Editing a minibinder against ribosomal protein S17

The target was ribosomal protein S17 from Pseudogymnoascus.

Target sequence: MSAPQSRVINAVVLTAGLMQKTVKVRIGGQKWNKHVRKYFNYPQTVLVHDPRSSLRAGDIIEISSGWRVSKSVRHVVSRIIAPFGEPIEARPSVMTEVERLEERRLKKEAKQLRRAKIGTEEKIEENA

Starting binder sequence: PSAYDLLLEILDKNPEFAEVMGMFFEEMRRRGMGLHAILMLQVLGFDTNDPDFQRFVRQVEAEQ

Structure prediction before any mutation:
């Protein structure tokens, strides 16, 4: 039975702090090799959204798919499995799915209010 | 940057794991990060039946 919204994957953070709110991680994976008819390890590197910059290089984390931030960033951190170096309590908290959804809602509302304000100003100028 | 940051960069740029990764995880063990290294190996899909992996786990356990 597949999850209705996203899949979670474990990963190792390779770099943090080089990109704004984005980390590079390494994922383990297996790939079918049709010539020998068995699975081999096939590690992958992906970019992951880290909205509060909670992650540090060396962290072992859980990431979720299905959260598109940009063309290149399709995953987001869901939790820290094992922190490296800096303890979890010394860091910004990992943004939860509820918090991420609320942030998007608030940004959408703010954008709609700006568009309404701009439209009102244009209407006033035209009638004047 | 620490020697550990340099080792993470090596891991990033070298998808093949052989001897380079062995040196990386041995250095983690020597720095007291053996449990973290075991977790990394598991997450990255290393074969837990590999004799080298099993030896590494035993070394980490002996140091606890």
């Amino acid at each position: 039975m597949s999850a209705p919204q996203s899949r979670v994957i474990n990963a190792v953070v390779l770099t943090a702090g080089l990109m704004q709110k984005t980390v590079k991680v390494r994922i383990g994976g297996q790939k079918w090799n049709k010539h020998v008819r068995k699975y081999f390890n096939y590690p992958q590197t992906v970019l992951v959204h880290d909205p509060r910059s909670s992650l540090r290089a060396g962290d072992i984390i859980e990431i979720s798919s299905g959260w598109r931030v940009s063309k290149s960033v399709r995953h987001v951190v869901s939790r820290i499995i094992a922190p490296f170096g800096e303890p979890i309590e010394a860091r910004p908290s990992v943004m939860t799915e509820v918090e991420r959804l609320e942030e998007r809602r608030l940004k959408k509302e703010a954008k709609q209010l700006r568009r309404a304000k701009i439209g009102t100003e244009e209407k006033i100028e035209e009638n004047a | 940057p620490s020697a550990y940051d340099l080792l993470l960069e090596i891991l990033d740029k070298n998808p093949e794991f052989a001897e380079v990764m062995g040196m990386f995880f041995e250095e983690m063990r020597r720095r007291g990060m053996g449990l973290h290294a075991i977790l990394m190996l598991q997450v990255l899909g290393f074969d837990t039946n590999d004799p080298d992996f099993q030896r590494f786990v035993r070394q980490v356990e002996a140091e606890q």

All structures and binding effects described here were predicted by computer, not measured in a laboratory.

Trial 1. Edited by L8R, the binder was predicted to bind less strongly than the starting design, which remained the template, the design on which further edits were made. Leu8, in the binder's first helix, had rested against target Ala57 and Gly58. With arginine there, the binder could not be placed reliably on the target. Those two small residues probably offered little to a long, charged side chain.

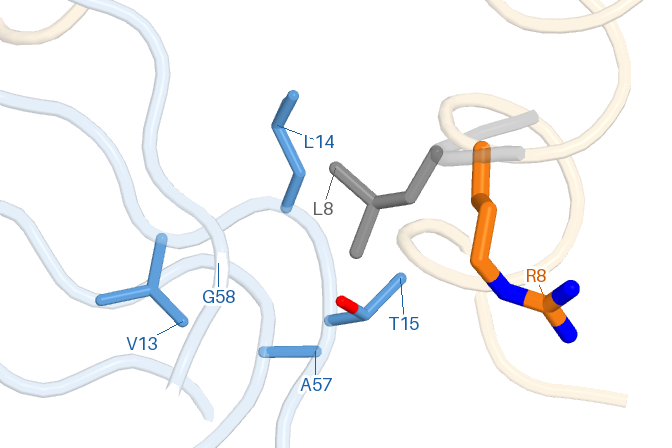
The L8R edit, with the old side chain in gray, the new one in orange, and target Val13, Leu14, Thr15, Ala57 and Gly58 in blue. Dashes in these pictures mark polar contacts in a single prediction; the description keeps to bonds found in a majority of the models.

Trial 2. With F25Y and Q42K installed, the design was modelled as a superior binder, and both edits entered the template. Neither position 25 in helix 2 nor position 42 in helix 3 held a steady target contact, before or after. Elsewhere, binder Tyr4 gained a contact with target Ala57 as Leu8 lost its own, and binder Asp12 gave up both its contact with target Leu14 and its salt bridge to target Lys24. These changes did not explain the gain, and neither edit could be credited alone.

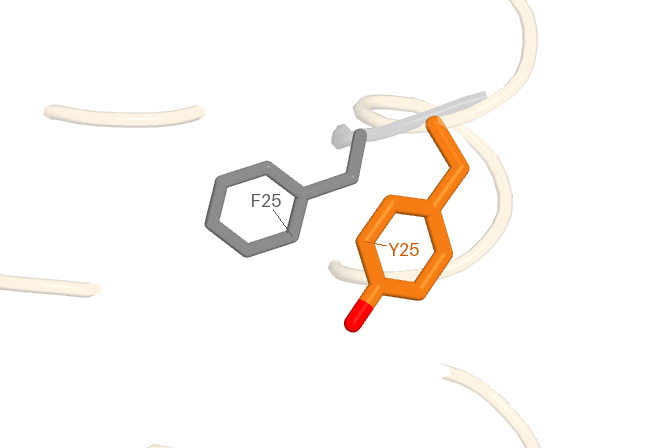
The F25Y edit, with the unedited binder laid onto the variant's pose and no target residue near enough to draw.

Trial 3. Variant L8R, now made on the new template, showed a large loss in predicted affinity and was dropped. Binder Leu8 by this point only grazed target Leu14, yet arginine again left the binding mode uncertain. So slight a contact hardly accounted for the loss, though a charge may have been unwelcome in this largely nonpolar neighbourhood.

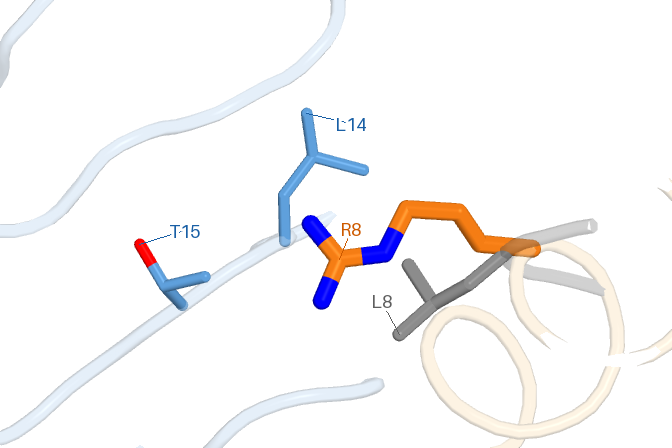
The L8R edit near target Leu14 and Thr15, with the variant laid onto the earlier design's pose.

Trial 4. The edit L44N greatly weakened computed affinity, and the template stood. Leu44, in binder helix 3, had lain against target Val12 and Arg26, whereas the variant found no dependable placement. An arginine has a hydrocarbon stem beneath its charged tip, so it can join a valine in forming a greasy surface. The polar amide of asparagine was presumably a poor match for that surface.

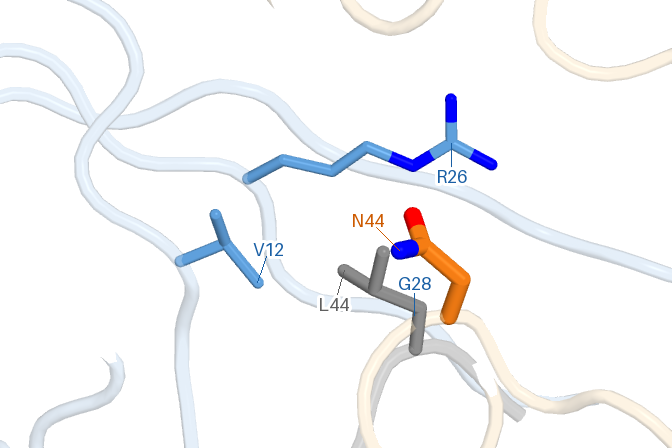
The L44N edit beside target Val12, Arg26 and Gly28.

Trial 5. Once edited by N14H and L39K, the binder was expected to bind far less strongly, and neither edit was kept. Binder Asn14 sat in a loop without lasting target contact, while Leu39 in helix 3 leaned on target Ile60. The variant's position on the target was unresolved. Placing a lysine's charge against an isoleucine was the likelier cause, but the two edits were not separated.

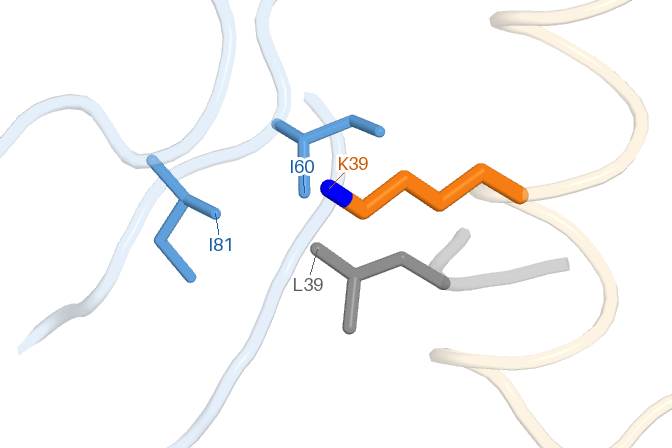
The L39K edit beside target Ile60 and Ile81.

Trial 6. With V43L in place, the design was predicted to be a far inferior binder and was set aside. Val43, in binder helix 3, had fitted against the target strand carrying Asn10, Ala11 and Val12, and leucine yielded no trustworthy complex. Both side chains are hydrophobic, so shape probably mattered here: leucine reaches farther and branches farther from the backbone, which a snug site may not accommodate.

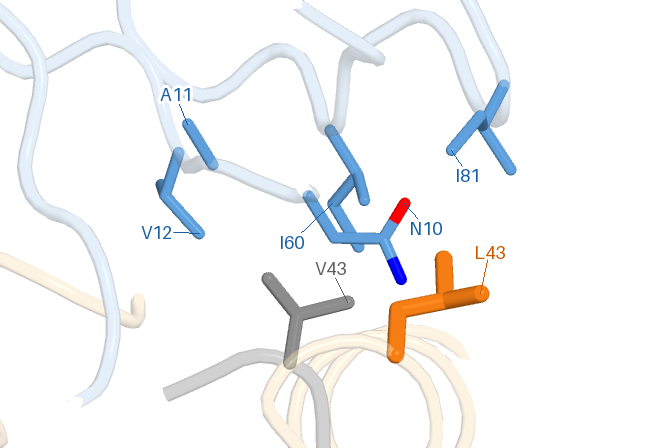
The V43L edit among target Asn10, Ala11, Val12, Ile60 and Ile81.

Trial 7. The variant combining N14L and V43E registered a large loss in modelled affinity, leaving the template unchanged. Binder Asn14 had no regular target partner, whereas Val43 had covered target Asn10, Ala11 and Val12. No convincing arrangement emerged for the variant. Burying a glutamate means stripping water from its charge, a plausible cost here, although the loop edit may also have contributed.

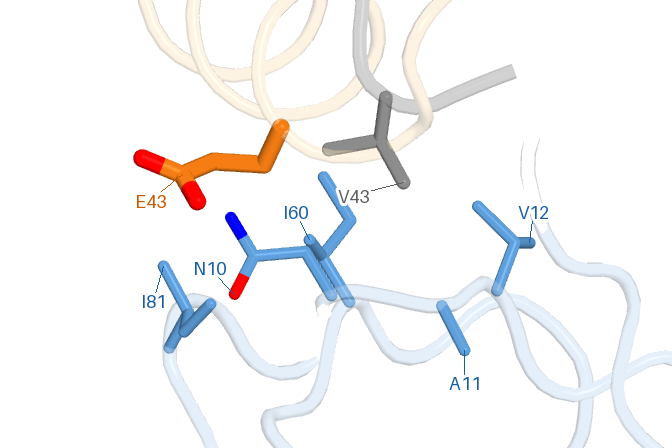
The V43E edit among target Asn10, Ala11, Val12, Ile60 and Ile81, with the variant laid onto the earlier design's pose.

Trial 8. Together, L11Y and F46L sharply weakened predicted affinity and were discarded. Leu11, in binder helix 1, had touched target Leu14 and Arg26, and its backbone had hydrogen-bonded to that arginine. Binder Phe46, in a loop, made no consistent target contact. The variant could not be positioned with any certainty. Tyrosine may have crowded the interface, or removing the phenylalanine may have disturbed the binder's own fold.

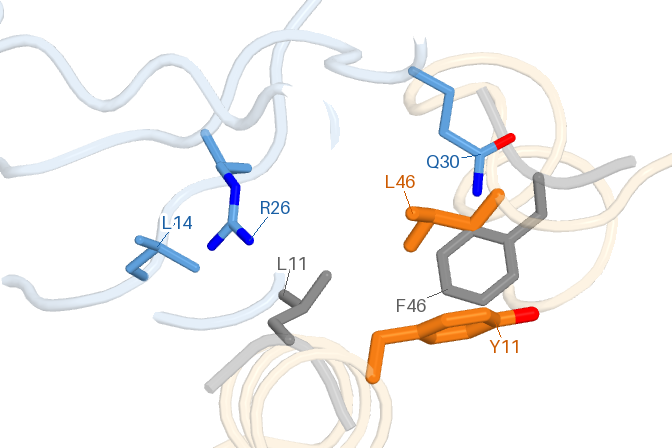
The L11Y and F46L edits with target Leu14, Arg26 and Gln30, the variant being laid onto the earlier design's pose.

Trial 9. Edited by L39S, the binder was computed to bind less strongly, so the template kept its leucine. Binder Leu39 had pressed against target Ile60, which the short, polar serine scarcely reached. This single edit suggested that hydrophobic cover over Ile60 was valuable, in keeping with the earlier lysine variant. Serine is also less inclined than leucine to form a helix, which may have added to the cost.

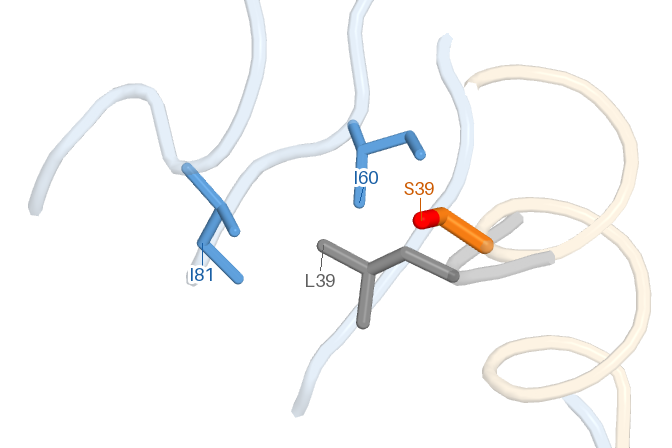
The L39S edit beside target Ile60 and Ile81.

Trial 10. With Y4L and E16W installed, the design was modelled as a roughly equivalent binder, and the template stayed as it was. In binder helix 1, Tyr4 had contacted target Leu14 and Ala57 and hydrogen-bonded to the Leu14 backbone; leucine instead met target Phe84. In helix 2, Glu16 had lacked a steady partner, and tryptophan merely brushed target Asn41 and Pro43. Either the tyrosine's contacts were worth little or the new ones made up for them.

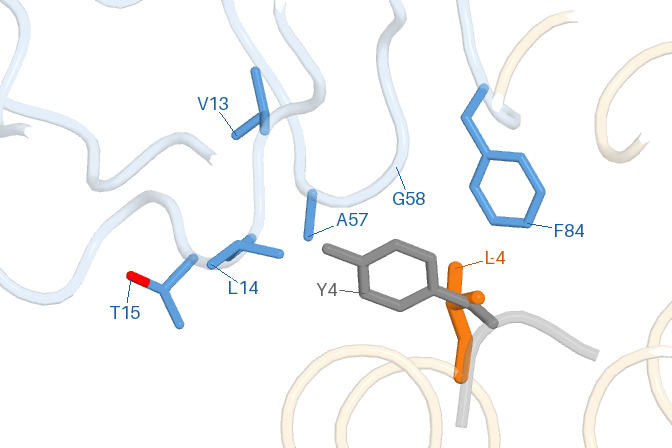
The Y4L edit with target Val13, Leu14, Thr15, Ala57, Gly58 and Phe84.

Trial 11. The variant carrying L44E and F46M showed a large loss in computed affinity and was not carried forward. Binder Leu44 had covered target Val12 and Arg26, Phe46 had no stable target contact, and the variant settled into no credible pose. Glutamate might seem a natural partner for Arg26, but this result and L44N both suggested that the site needed nonpolar contact. A share of the loss from F46M could not be excluded.

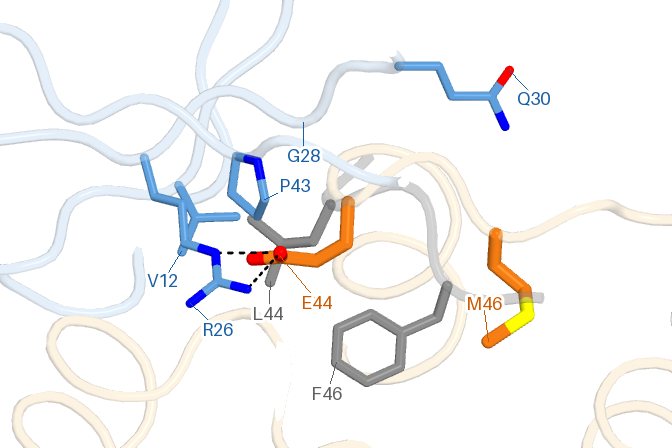
The L44E and F46M edits with target Val12, Arg26, Gly28, Gln30 and Pro43.

Trial 12. The edit H36W greatly reduced predicted affinity, and the template retained its histidine. His36, in binder helix 3, had hydrogen-bonded to the backbone of target Gly58 while nestling among target Ile60, Ala82 and Phe84. With tryptophan, the bound geometry was too uncertain to read. Its larger double ring probably could not fit the same space while preserving that hydrogen bond.

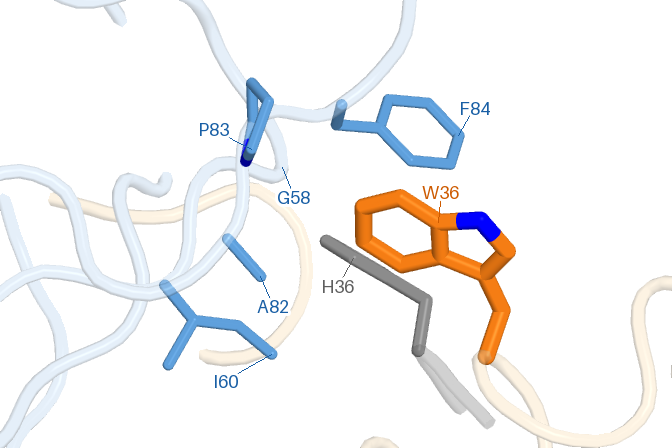
The H36W edit among target Gly58, Ile60, Ala82, Pro83 and Phe84, with the variant laid onto the earlier design's pose.

Trial 13. After the edits L11E and V43A, the binder was expected to bind less strongly, and both were left behind. Binder Glu11 lost the leucine's hold on target Leu14 and Arg26, including the backbone hydrogen bond, and Ala43 reached target Asn10 but no longer Ala11 or Val12. The binder also moved: its Ser2 met target Phe84, and its Tyr4 left target Ala57 and hydrogen-bonded to target Arg26. Binder Leu39 came away from target Ile60, and binder Met40 from target Val12. Reduced hydrophobic contact was a reasonable explanation, though it could not be assigned to either edit.

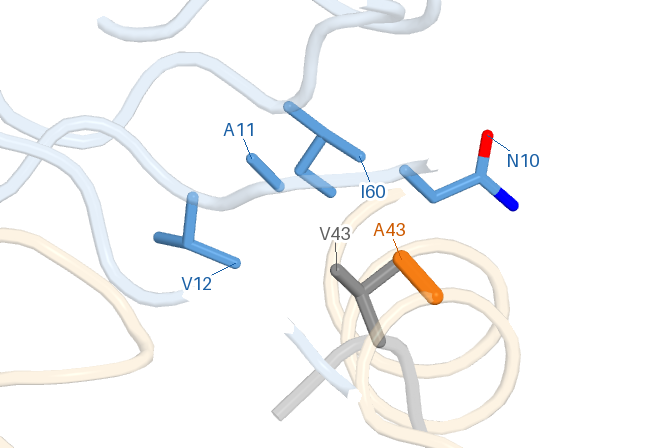
The V43A edit with target Asn10, Ala11, Val12 and Ile60.

Trial 14. With M28I installed, the design was predicted to be a far superior binder and became the template. Position 28, in binder helix 2, lay against target Phe84 both before and after, but the binder as a whole changed its seating. Along helix 2, Glu16 gained a hydrogen bond to target Asn41, Glu19 a salt bridge to target Arg26, and Val20 a contact with target Leu14. In helix 1, Tyr4 left target Ala57, and Leu11 lost its backbone hydrogen bond to target Arg26. Isoleucine is branched and less flexible than methionine, and it may have favored an orientation that brought more of helix 2 onto the target.

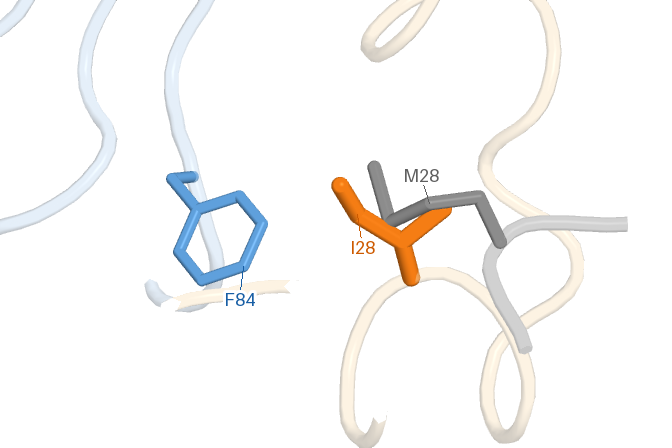
The M28I edit beside target Phe84.

Trial 15. Variant E27Y showed essentially no change in modelled affinity and was not adopted. Glu27, in binder helix 2, already lay against target Phe84, and tyrosine kept that contact while extending to target Gly85. An aromatic ring at this spot apparently added little, despite touching more of the target's loop.

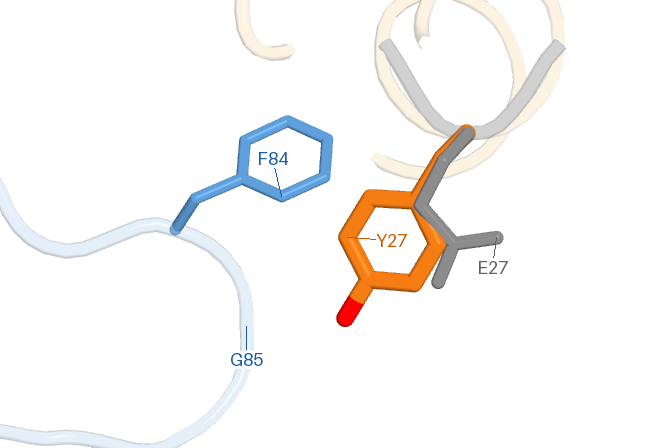
The E27Y edit beside target Phe84 and Gly85.

Trial 16. The edit V20I left predicted affinity about as it was, and the template kept its valine. Either side chain at this helix 2 position met target Leu14 and Arg26, so there seemed to be room for an extra carbon. The salt bridge between binder Glu19 and target Arg26 disappeared without an evident net cost.

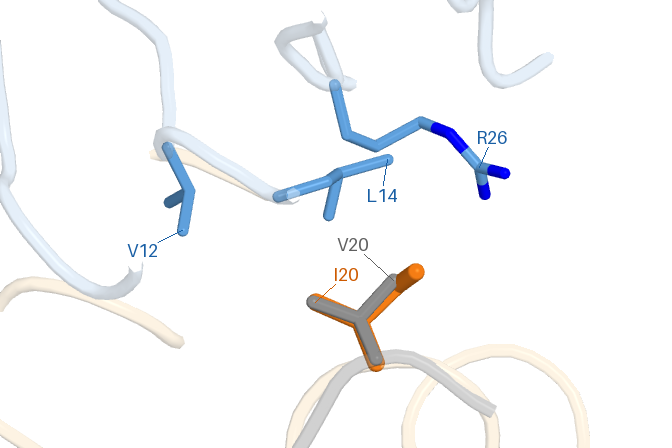
The V20I edit with target Val12, Leu14 and Arg26.

Trial 17. Edited by E19S, the binder was computed to bind about as strongly as the template, which was retained. Glu19, in binder helix 2, had formed a salt bridge with target Arg26, whereas serine made only glancing contact with it. As in the previous trial, the bridge appeared dispensable, perhaps because water competes well for charged groups at a protein's surface.

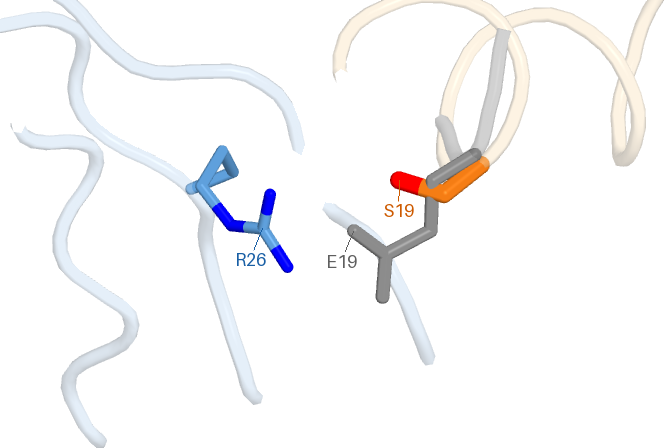
The E19S edit beside target Arg26.

The best design overall came from trial 14. It carried F25Y, Q42K and M28I, had a confidently modelled interface, and was predicted to bind far better than the starting design.

Final binder sequence: PSAYDLLLEILDKNPEFAEVMGMFYEEIRRRGMGLHAILMLKVLGFDTNDPDFQRFVRQVEAEQ

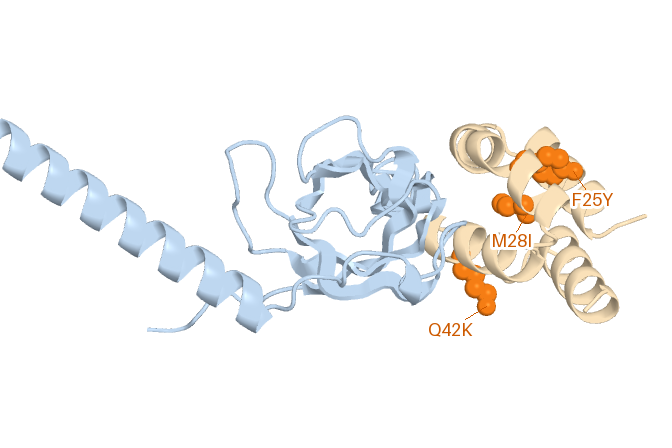
The whole final complex, with the target in pale blue, the binder in pale orange, and the side chains changed by F25Y, Q42K and M28I as orange spheres.

The predictions favored a binder that laid closely fitting, mostly nonpolar side chains from helix 3 across the target's strands. They preferred histidine at position 36, bonded to the backbone of target Gly58, and leucine at 39, over target Ile60. Position 43 did best with a compact valine against target Asn10, Ala11 and Val12, and position 44 with leucine against target Val12 and Arg26. Binder Met40 shared this surface but was never varied.

On helix 2, the predictions favored isoleucine over methionine at position 28, beside target Phe84. They accepted valine or isoleucine at 20, glutamate or serine at 19, and glutamate or tyrosine at 27. Binder Glu16, Phe17, Met23 and Phe24, with Met33 in the following loop, completed the interface, though their roles in this pose were untested. Tyr25 and Lys42 were favored as a pair, for reasons the contacts did not reveal.

The changes to avoid, according to the predictions, were polar or charged replacements for the helix 3 leucines and, at least in the earlier poses, arginine at position 8. Added bulk at 36 or 43 was also disfavored, even a step as modest as valine to leucine.